# Variants of an antibody Fv against a DUF2190 family protein

The target is a DUF2190 family protein from Selenomonadaceae.

Target sequence: MAKAEYIQRGDNFDYTATANVAYMEIVPLASRIGVALAEIPKGETGTLTIVGAFRLPALTEKLDVGQAVYWDKTQNAVTGTSGANTVPAGTVIAAKEQAGTLALVRIG

Starting Fv, with VH and VL each numbered sequentially: VH: QVQLVQSGAEVKKPGASVKVSCKAFGYTSTNYGIHWVRQAPGQGLEWVGWIYFGSGTIKYAQKFQGRVTMTRDTSISTAYMELSRLRSDDTAVYYCARSTRNRPGLILDVWGQGTMVTVSS VL: DIQMTQSPSSVSASVGDRVTIACRASQDILRFFNWYQQRPGKAPQLLIYAASSLQSGVPSRFSGSGSGTDFTLTINSLQPEDFATYYCQQALELPVTFGGGTKLEIK

Folding the sequences together gives this model.
């Protein structure tokens, strides 16, 4: 019989930085994004959050409430289109007009 | 390489209308905006409005609301700006400029050569 | 609307000088900020985007810095072809707004 052990709520986790990470910097992970809650110098371990609603840079495209979005690692922006340079970023929680430059995204 | 080519200079009387065209070359996508920016002689840059080429969605500067109309024809890659009830202080060079979704922000990366519109009695 | 205040309105400098132009936004625009160069009789050209990124083909003597509300364009080792008017622009939202311009005159 397989059992689980409760450790924590899981909003945050320890991340060892391979390059300097600024406060509030978006960090792409295997299949999602994290946000740094404090500066993390290269080689050091700090905290990323993988839940929450954040205002993120976005490409100038219309996005609807509830739309799944992706982080483009080349453009450093949210987009509604997945591709080779993207990872899932979460879900849009406020409509974004075409000319808007920021998207409100629930990342987890 | 991407170019924007505008229609030629116009001389108009007060009360008339002018329609300026802006044709895009070297870019086949419709995923871009065309901004219209004018510059009166010896003056700075003034934003007139914007049209998203793919959908035709528009936004006009408040100053021009009710006098400006922006349209586009996707079959010939051309955007248009029409300004009505012209006044002498509408005398300016009118530029079109492109913004694309391939970089975040409203970046006007390619500009047309400008169209001089002169409004005189 | 976001107002962009640019200073100085003009500057006179010699070839080889270092020139700095300032621009202030009326509210936080993060790094959504561009610089344009306009040579006499020509359309404006994108010089710097995202506050500090050089557009392709722009010489390395140009640099931009700043975030939030205060931004700076620096030209190191001024060249004769840099005689132009420079405009800042907030890139955060419509309506797009520009600074009043800085005319750079070569002595």
């Amino acid at each position: 019989m397989a059992k689980a052990e409760y450790i924590q709520r899981g909003d945050n986790f320890d991340y060892t930085a391979t390059a300097n990470v600024a406060y509030m910097e978006i960090v792409p992970l295997a299949s999602r994004i994290g946000v740094a809650l404090a500066e993390i110098p290269k080689g050091e371990t700090g905290t990323l959050t993988i839940v929450g609603a954040f205002r993120l840079p976005a490409l100038t495209e219309k996005l609807d409430v509830g739309q799944a979005v992706y982080w483009d690692k080349t453009q450093n922006a949210v987009t509604g289109t997945s591709g080779a340079n993207t990872v899932p970023a979460g879900t849009v929680i406020a409509a974004k007009e075409q000319a808007g430059t920021l998207a409100l995204v629930r990342i987890g | 390489q991407v170019q924007l080519v505008q229609s030629g200079a116009e001389v108009k009387k007060p009360g008339a209308s002018v329609k300026v065209s802006c044709k895009a070359f070297g870019y086949t996508s419709t995923n871009y905006g065309i901004h219209w920016v004018r510059q009166a002689p010896g003056q700075g840059l003034e934003w007139v409005g914007w049209i998203y080429f793919g959908s035709g969605t528009i936004k006009y500067a408040q100053k021009f609301q009710g006098r400006v109309t922006m349209t586009r024809d996707t079959s010939i890659s051309t955007a248009y700006m029409e300004l009505s009830r012209l006044r002498s202080d509408d005398t300016a060079v009118y530029y079109c400029a492109r913004s694309t979704r391939n970089r975040p922000g409203l970046i006007l990366d390619v500009w047309g050569q400008g169209t001089m519109v002169t409004v005189s009695s | 609307d976001i107002q962009m205040t640019q200073s100085p309105s003009s500057v006179s400098a010699s070839v080889g000088d270092r020139v700095t132009i300032a621009c202030r936004a009326s509210q936080d625009i993060l790094r959504f900020f561009n610089w344009y160069q306009q040579r006499p009789g020509k359309a404006p050209q994108l010089l710097i985007y995202a506050a500090s990124s050089l557009q392709s083909g722009v010489p390395s003597r140009f640099s931009g810095s700043g975030s939030g509300t205060d931004f700076t364009l620096t030209i190191n080792s001024l060249q004769p072809e840099d005689f132009a008017t420079y405009y800042c622009q907030q890139a955060l939202e419509l309506p797009v707004t520009f600074g009043g311009g800085t005319k750079l005159e070569i002595k």

All structures and outcomes described here are computed predictions that no experiment has checked.

1. What happens to affinity with glycine in place of VH Thr28, leucine in place of VH Arg103 and tyrosine in place of VL Leu92? Predicted affinity falls sharply. In the starting design, Leu92 lies against target Leu102 and makes a backbone hydrogen bond with target Thr101, Arg103 grazes target Leu59 and Gln75, and Thr28 has no lasting contact. The variant cannot be placed reliably on the target, and this round cannot separate the three replacements. The starting design remains the reference, the best so far, on which the next round builds.

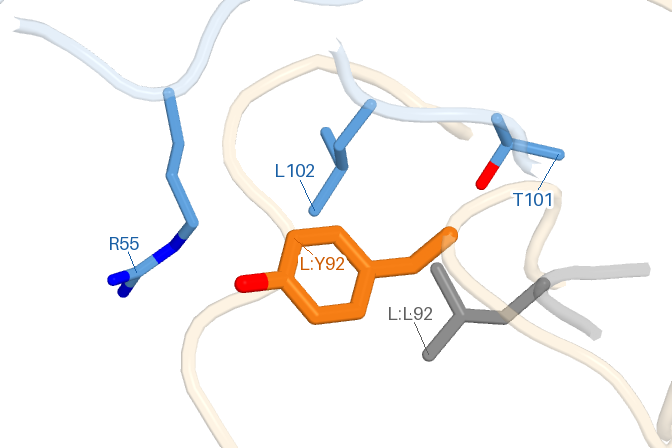
Tyrosine in place of VL Leu92 near target Arg55, Thr101 and Leu102, with the old side chain gray, the new one orange and the target's residues blue. Dashes in these pictures mark polar contacts in a single prediction; the description keeps to bonds found in a majority of the models.

2. What's the verdict on alanine in place of VH Pro104 and serine in place of VL Phe32? Unfavourable, with much weaker predicted binding. Pro104 rests on target Ala77, and Phe32 on target Thr101 and Leu102. Both replacements remove nonpolar surface, which may be why no convincing complex emerges.

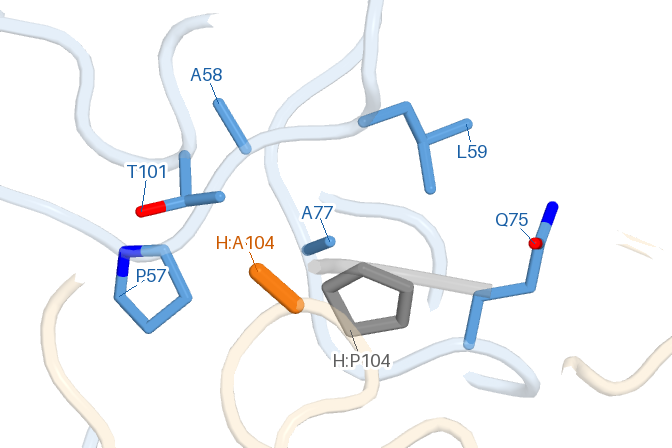
Alanine in place of VH Pro104, with target residues including Leu59, Gln75 and Ala77.

3. What would you expect from methionine in place of VH Trp50 and asparagine in place of VL Leu92? Expect far weaker binding. Trp50 covers target Gln98 and Ala99, and flexible methionine probably cannot match its broad ring. Polar asparagine likewise seems a poor partner for target Leu102. The variant's placement is uncertain, and either change could be responsible.

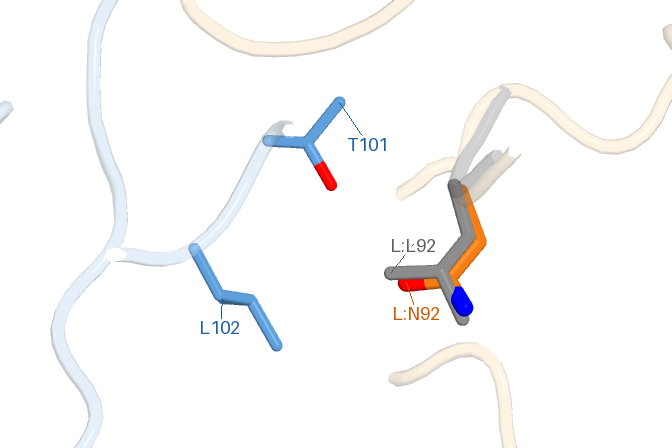
Asparagine in place of VL Leu92, overlaid on the earlier design's pose beside target Thr101 and Leu102.

4. How does affinity respond to glutamate in place of VH Pro104? It drops steeply in the prediction, and no dependable binding geometry remains. This single replacement shows that the position matters in itself. Proline probably both stiffens CDR-H3 and suits the small nonpolar side chain of target Ala77, whereas glutamate brings flexibility and a charge that is costly to bury.

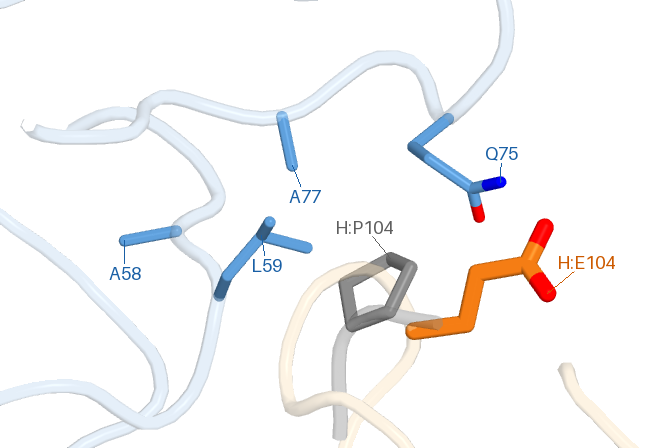
Glutamate in place of VH Pro104, overlaid on the earlier design's pose with target Ala58, Leu59, Gln75 and Ala77.

5. What's the verdict on lysine in place of VH Arg101? Favourable: predicted binding improves greatly, and this variant becomes the reference. Arginine forms a salt bridge with target Glu61, while lysine only brushes target Leu59 and Thr60, so the contacts do not explain the gain. Perhaps the slimmer cation fits more easily beside this target loop.

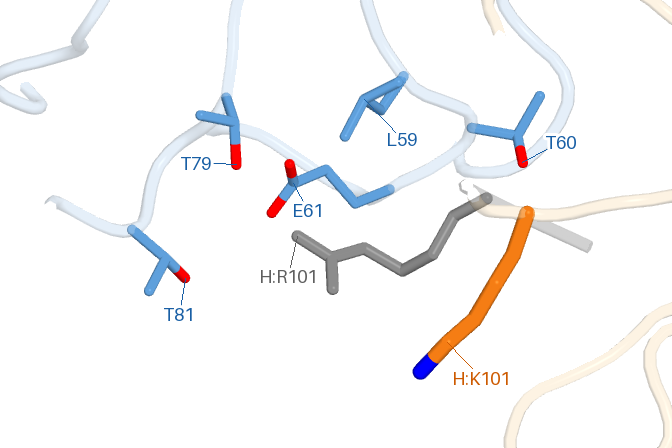
Lysine in place of VH Arg101, with target residues including Leu59, Thr60 and Glu61.

6. What would you expect from leucine in place of VL Val96? Expect roughly unchanged binding. Neither side chain engages the target consistently, so the extra carbon seems to offer little. VH Pro104 loses a contact it has with target Pro57 in the reference, at no evident cost. Valine stays.

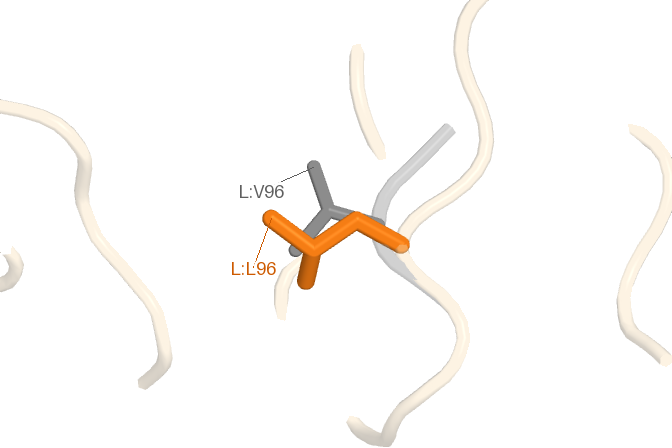
Leucine in place of VL Val96, with no target residue near enough to draw.

7. What happens to affinity with lysine in place of VH Thr57 and aspartate in place of VH Thr100? Predicted affinity falls a long way, and the pair is set aside. Lys57 gains a salt bridge with target Glu97 where threonine had no regular partner, and Asp100 turns a faint contact with target Thr60 into a backbone hydrogen bond. VH Lys101 and Asn102 add backbone hydrogen bonds with target Thr60 and Gln75 respectively, while VH Pro104 leaves target Pro57. These mostly attractive changes do not account for the loss.

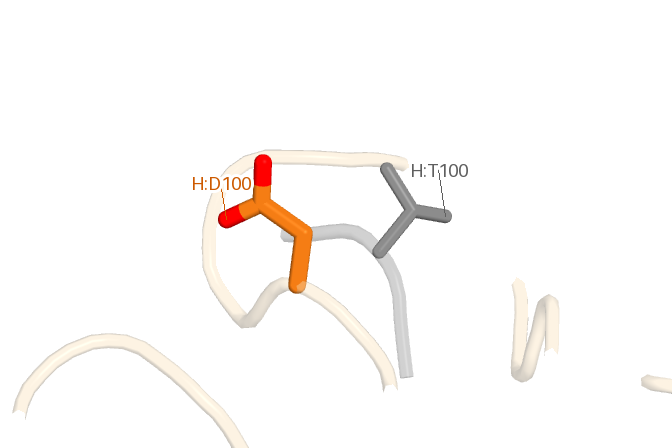
Aspartate in place of VH Thr100, shown without target residues.

8. What's the verdict on serine in place of VH Asn102 and tyrosine in place of VH Arg103? Unfavourable, with far weaker modelled binding. Both original residues only skim target Leu59 and Gln75, and the variant has no well-defined position on the target. Such light contacts explain little, though one or both residues may help shape CDR-H3.

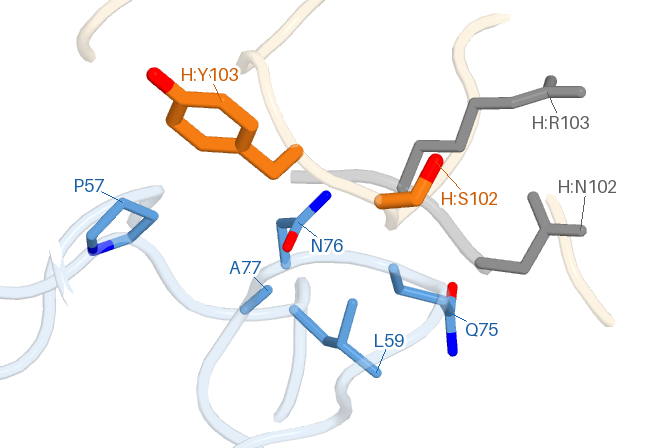
Serine in place of VH Asn102 and tyrosine in place of VH Arg103, with target residues including Leu59, Gln75 and Asn76.

9. What would you expect from glycine in place of VL Ala91? Expect much the same binding. With or without its methyl group, this residue hardly reaches target Thr101. The contact between VH Pro104 and target Pro57 disappears again, and the reference is unchanged.

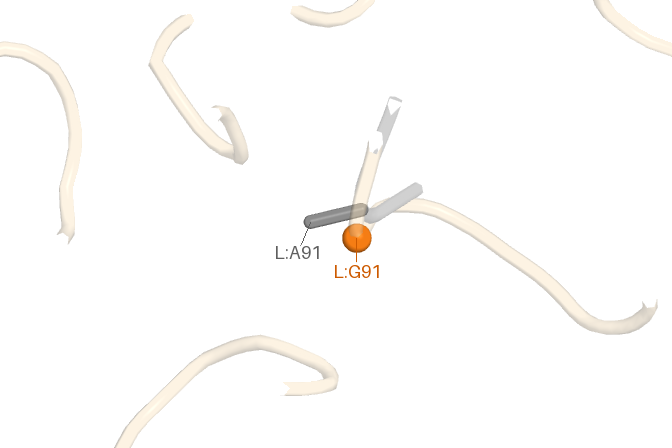
Glycine in place of VL Ala91, with no target residue within drawing distance.

10. Where does affinity go with arginine in place of VH Lys101 and tyrosine in place of VL Leu92? It is predicted to fall heavily. Restoring arginine undoes round 5, which could suffice. Yet this variant differs from the starting design only by Tyr92 and, unlike that design, settles into no clear complex. Tyrosine therefore also seems ill suited to the site by target Thr101 and Leu102.

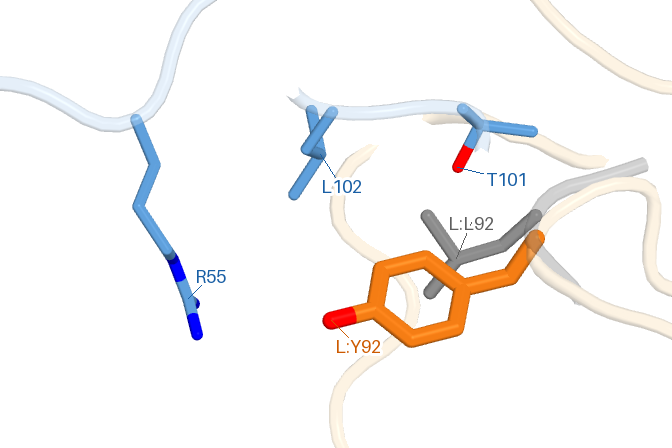
Tyrosine in place of VL Leu92, beside target Arg55, Thr101 and Leu102.

11. What's the verdict on phenylalanine in place of VH Trp50 and aspartate in place of VH Gly105? Unfavourable: computed binding is much weaker, and the binding mode is unresolved. The smaller ring may cover target Gln98 and Ala99 less well. Gly105 sits just within reach of target Ala58, Thr60 and Thr101, where a charged side chain may not fit.

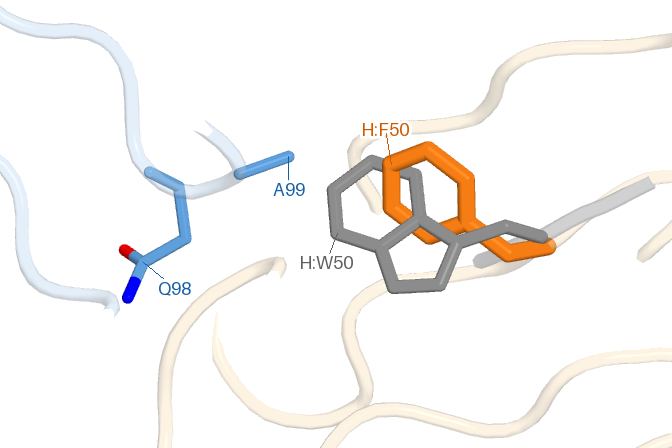
Phenylalanine in place of VH Trp50, superimposed on the earlier design's pose by target Gln98 and Ala99.

12. What would you expect from leucine in place of VH Trp50 and asparagine in place of VH Tyr52? Expect a large loss of binding. Both CDR-H2 rings press against target Gln98, and Trp50 also meets target Ala99. Removing them together plausibly takes away a flat support for that loop, although the variant yields no trustworthy complex to inspect.

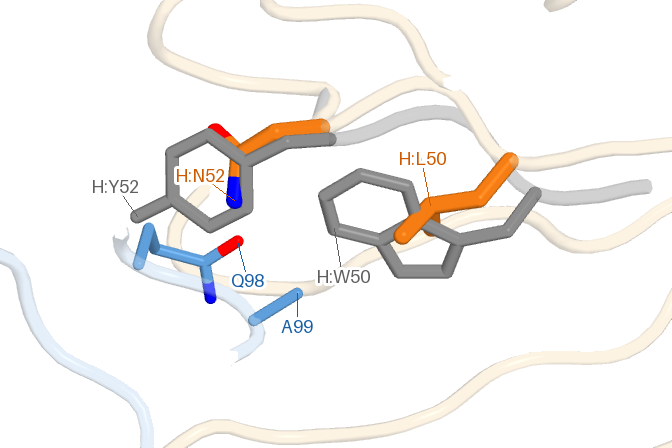
Leucine in place of VH Trp50 and asparagine in place of VH Tyr52, with target Gln98 and Ala99.

13. What happens to affinity with leucine in place of VH Gly105 and asparagine in place of VL Leu92? Predicted affinity falls sharply, and the Fv's placement becomes doubtful. Leucine may crowd target Thr60 and Thr101, while asparagine gives up a hydrophobic partner for target Leu102. Neither effect is isolated.

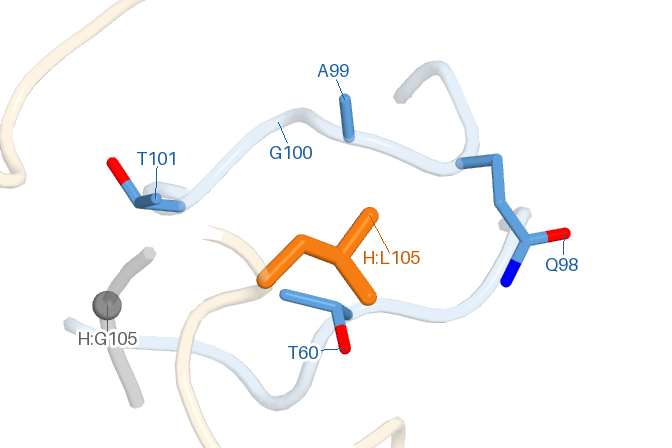
Leucine in place of VH Gly105, superimposed on the earlier design's pose with target residues including Thr60, Gly100 and Thr101.

14. What's the verdict on lysine in place of VH Thr57, aspartate in place of VH Thr100 and glycine in place of VL Ala91? Favourable: predicted binding improves, and all three enter the reference. As in round 7, Lys57 pairs with target Glu97 and Asp100 makes a backbone hydrogen bond with target Thr60. The VH Lys101 backbone now bonds to that of target Thr60 and Glu61, while VH Pro104 and Leu106 lose their packing against target Pro57 and Thr101 respectively. Only Gly91, neutral alone, separates this variant from round 7. Its contact with target Thr101 stays marginal, so it may act indirectly, giving the loops room to accommodate the VH pair.

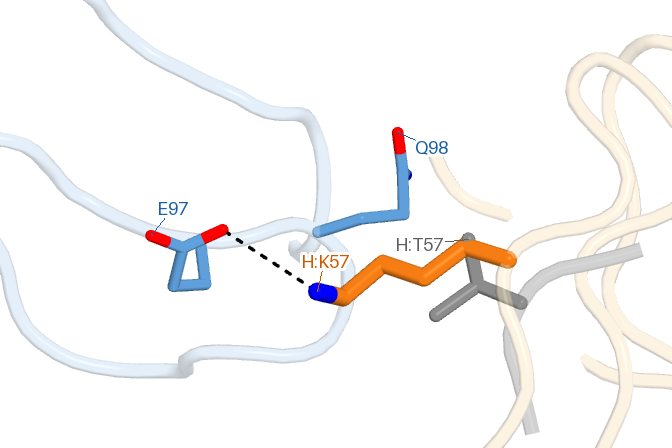
Lysine in place of VH Thr57, with target Glu97 and Gln98.

15. What would you expect from glutamine in place of VH Trp50, asparagine in place of VH Pro104 and glutamine in place of VL Leu30? Expect much weaker binding. In the reference, Pro104 nestles against target Leu59, Gln75 and Ala77, Trp50 covers target Gln98 and Ala99, and Leu30 grazes target Leu102. Polar amides probably substitute poorly for this packing, and no credible arrangement is found.

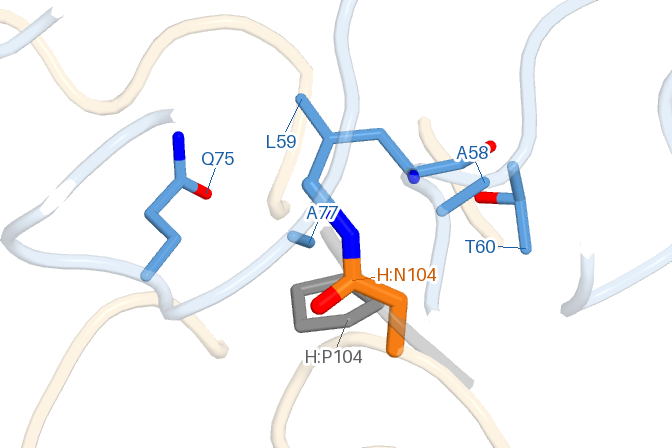
Asparagine in place of VH Pro104, with target residues including Leu59, Gln75 and Ala77.

16. How does affinity respond to arginine in place of VH Pro104 and histidine in place of VH Gly105? Modelled affinity drops steeply. Two bulky side chains replace a compact stretch lying against target Leu59, Gln75 and Ala77. Crowding or a distorted loop is plausible, though the variant's geometry is too uncertain to tell.

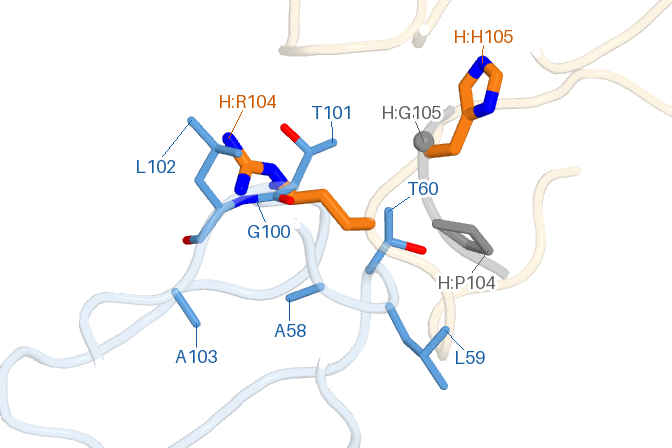
Arginine in place of VH Pro104 and histidine in place of VH Gly105, overlaid on the earlier design's pose with target residues including Leu59, Thr60 and Thr101.

17. What's the verdict on isoleucine in place of VH Phe53 and phenylalanine in place of VL Leu92? Favourable: predicted binding improves, and both are kept. In the reference, Leu92 retains its backbone hydrogen bond with target Thr101 but no longer lies against target Leu102. Phe92 does both. Neither residue at VH 53 holds a target contact, so Phe92 is the likelier contributor, though it is not tested alone. The contrast with tyrosine could reflect an unwelcome hydroxyl or the changed surroundings.

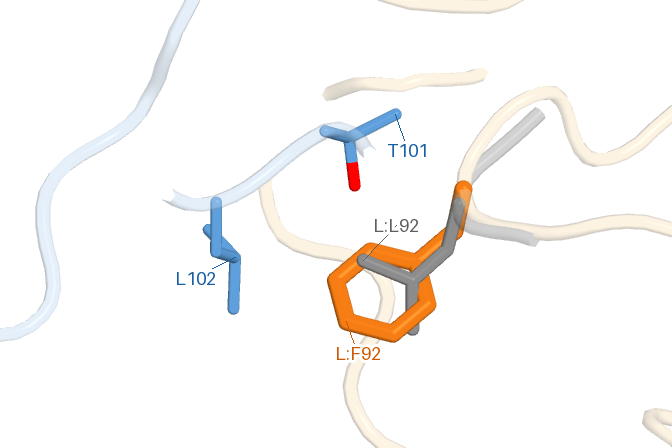
Phenylalanine in place of VL Leu92, with target Thr101 and Leu102.

Round 17 gives the best design of the series, predicted to bind far better than the start. It carries VH Ile53, Lys57, Asp100 and Lys101 with VL Gly91 and Phe92.

Its sequence: VH: QVQLVQSGAEVKKPGASVKVSCKAFGYTSTNYGIHWVRQAPGQGLEWVGWIYIGSGKIKYAQKFQGRVTMTRDTSISTAYMELSRLRSDDTAVYYCARSDKNRPGLILDVWGQGTMVTVSS VL: DIQMTQSPSSVSASVGDRVTIACRASQDILRFFNWYQQRPGKAPQLLIYAASSLQSGVPSRFSGSGSGTDFTLTINSLQPEDFATYYCQQGFELPVTFGGGTKLEIK

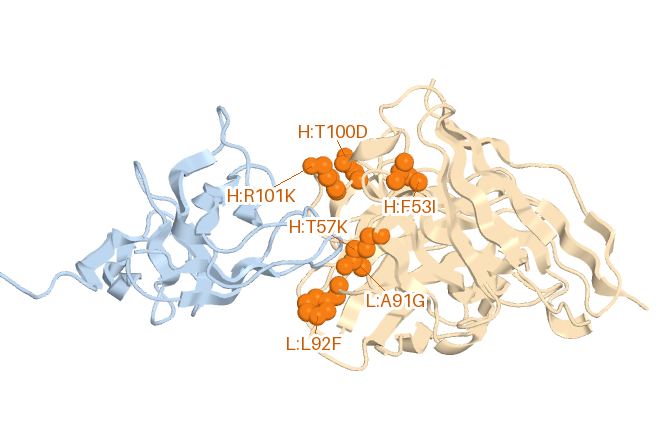
The whole final complex, with the target pale blue, the binder pale orange and the side chains that differ from the start as orange spheres.

Against this target, the predictions favour aromatic and nonpolar packing around a hydrogen-bonded CDR-H3. VH Trp50 and Tyr52 supply rings for target Gln98, while VH Trp50, VH Leu106 and VL Leu94 meet target Ala99. VL Phe32 covers target Pro57 and Thr101, and VL Phe92 covers target Leu102. VH Asp100 through Arg103 make backbone hydrogen bonds with target Thr60, Glu61 and Gln75, with lysine preferred over arginine at VH 101. Compact VH Pro104 fits against target Leu59, Gln75 and Ala77.

VH Lys57, opposite target Glu97, and VH Asp100 are favoured as a pair only alongside VL Gly91. The predictions argue directly against glutamate at VH 104 and cast doubt on tyrosine at VL 92. On the weaker evidence of combined replacements, they also discourage other departures from VH Pro104, larger residues at VH Gly105, shrinking the interface aromatics, and asparagine at VL 92.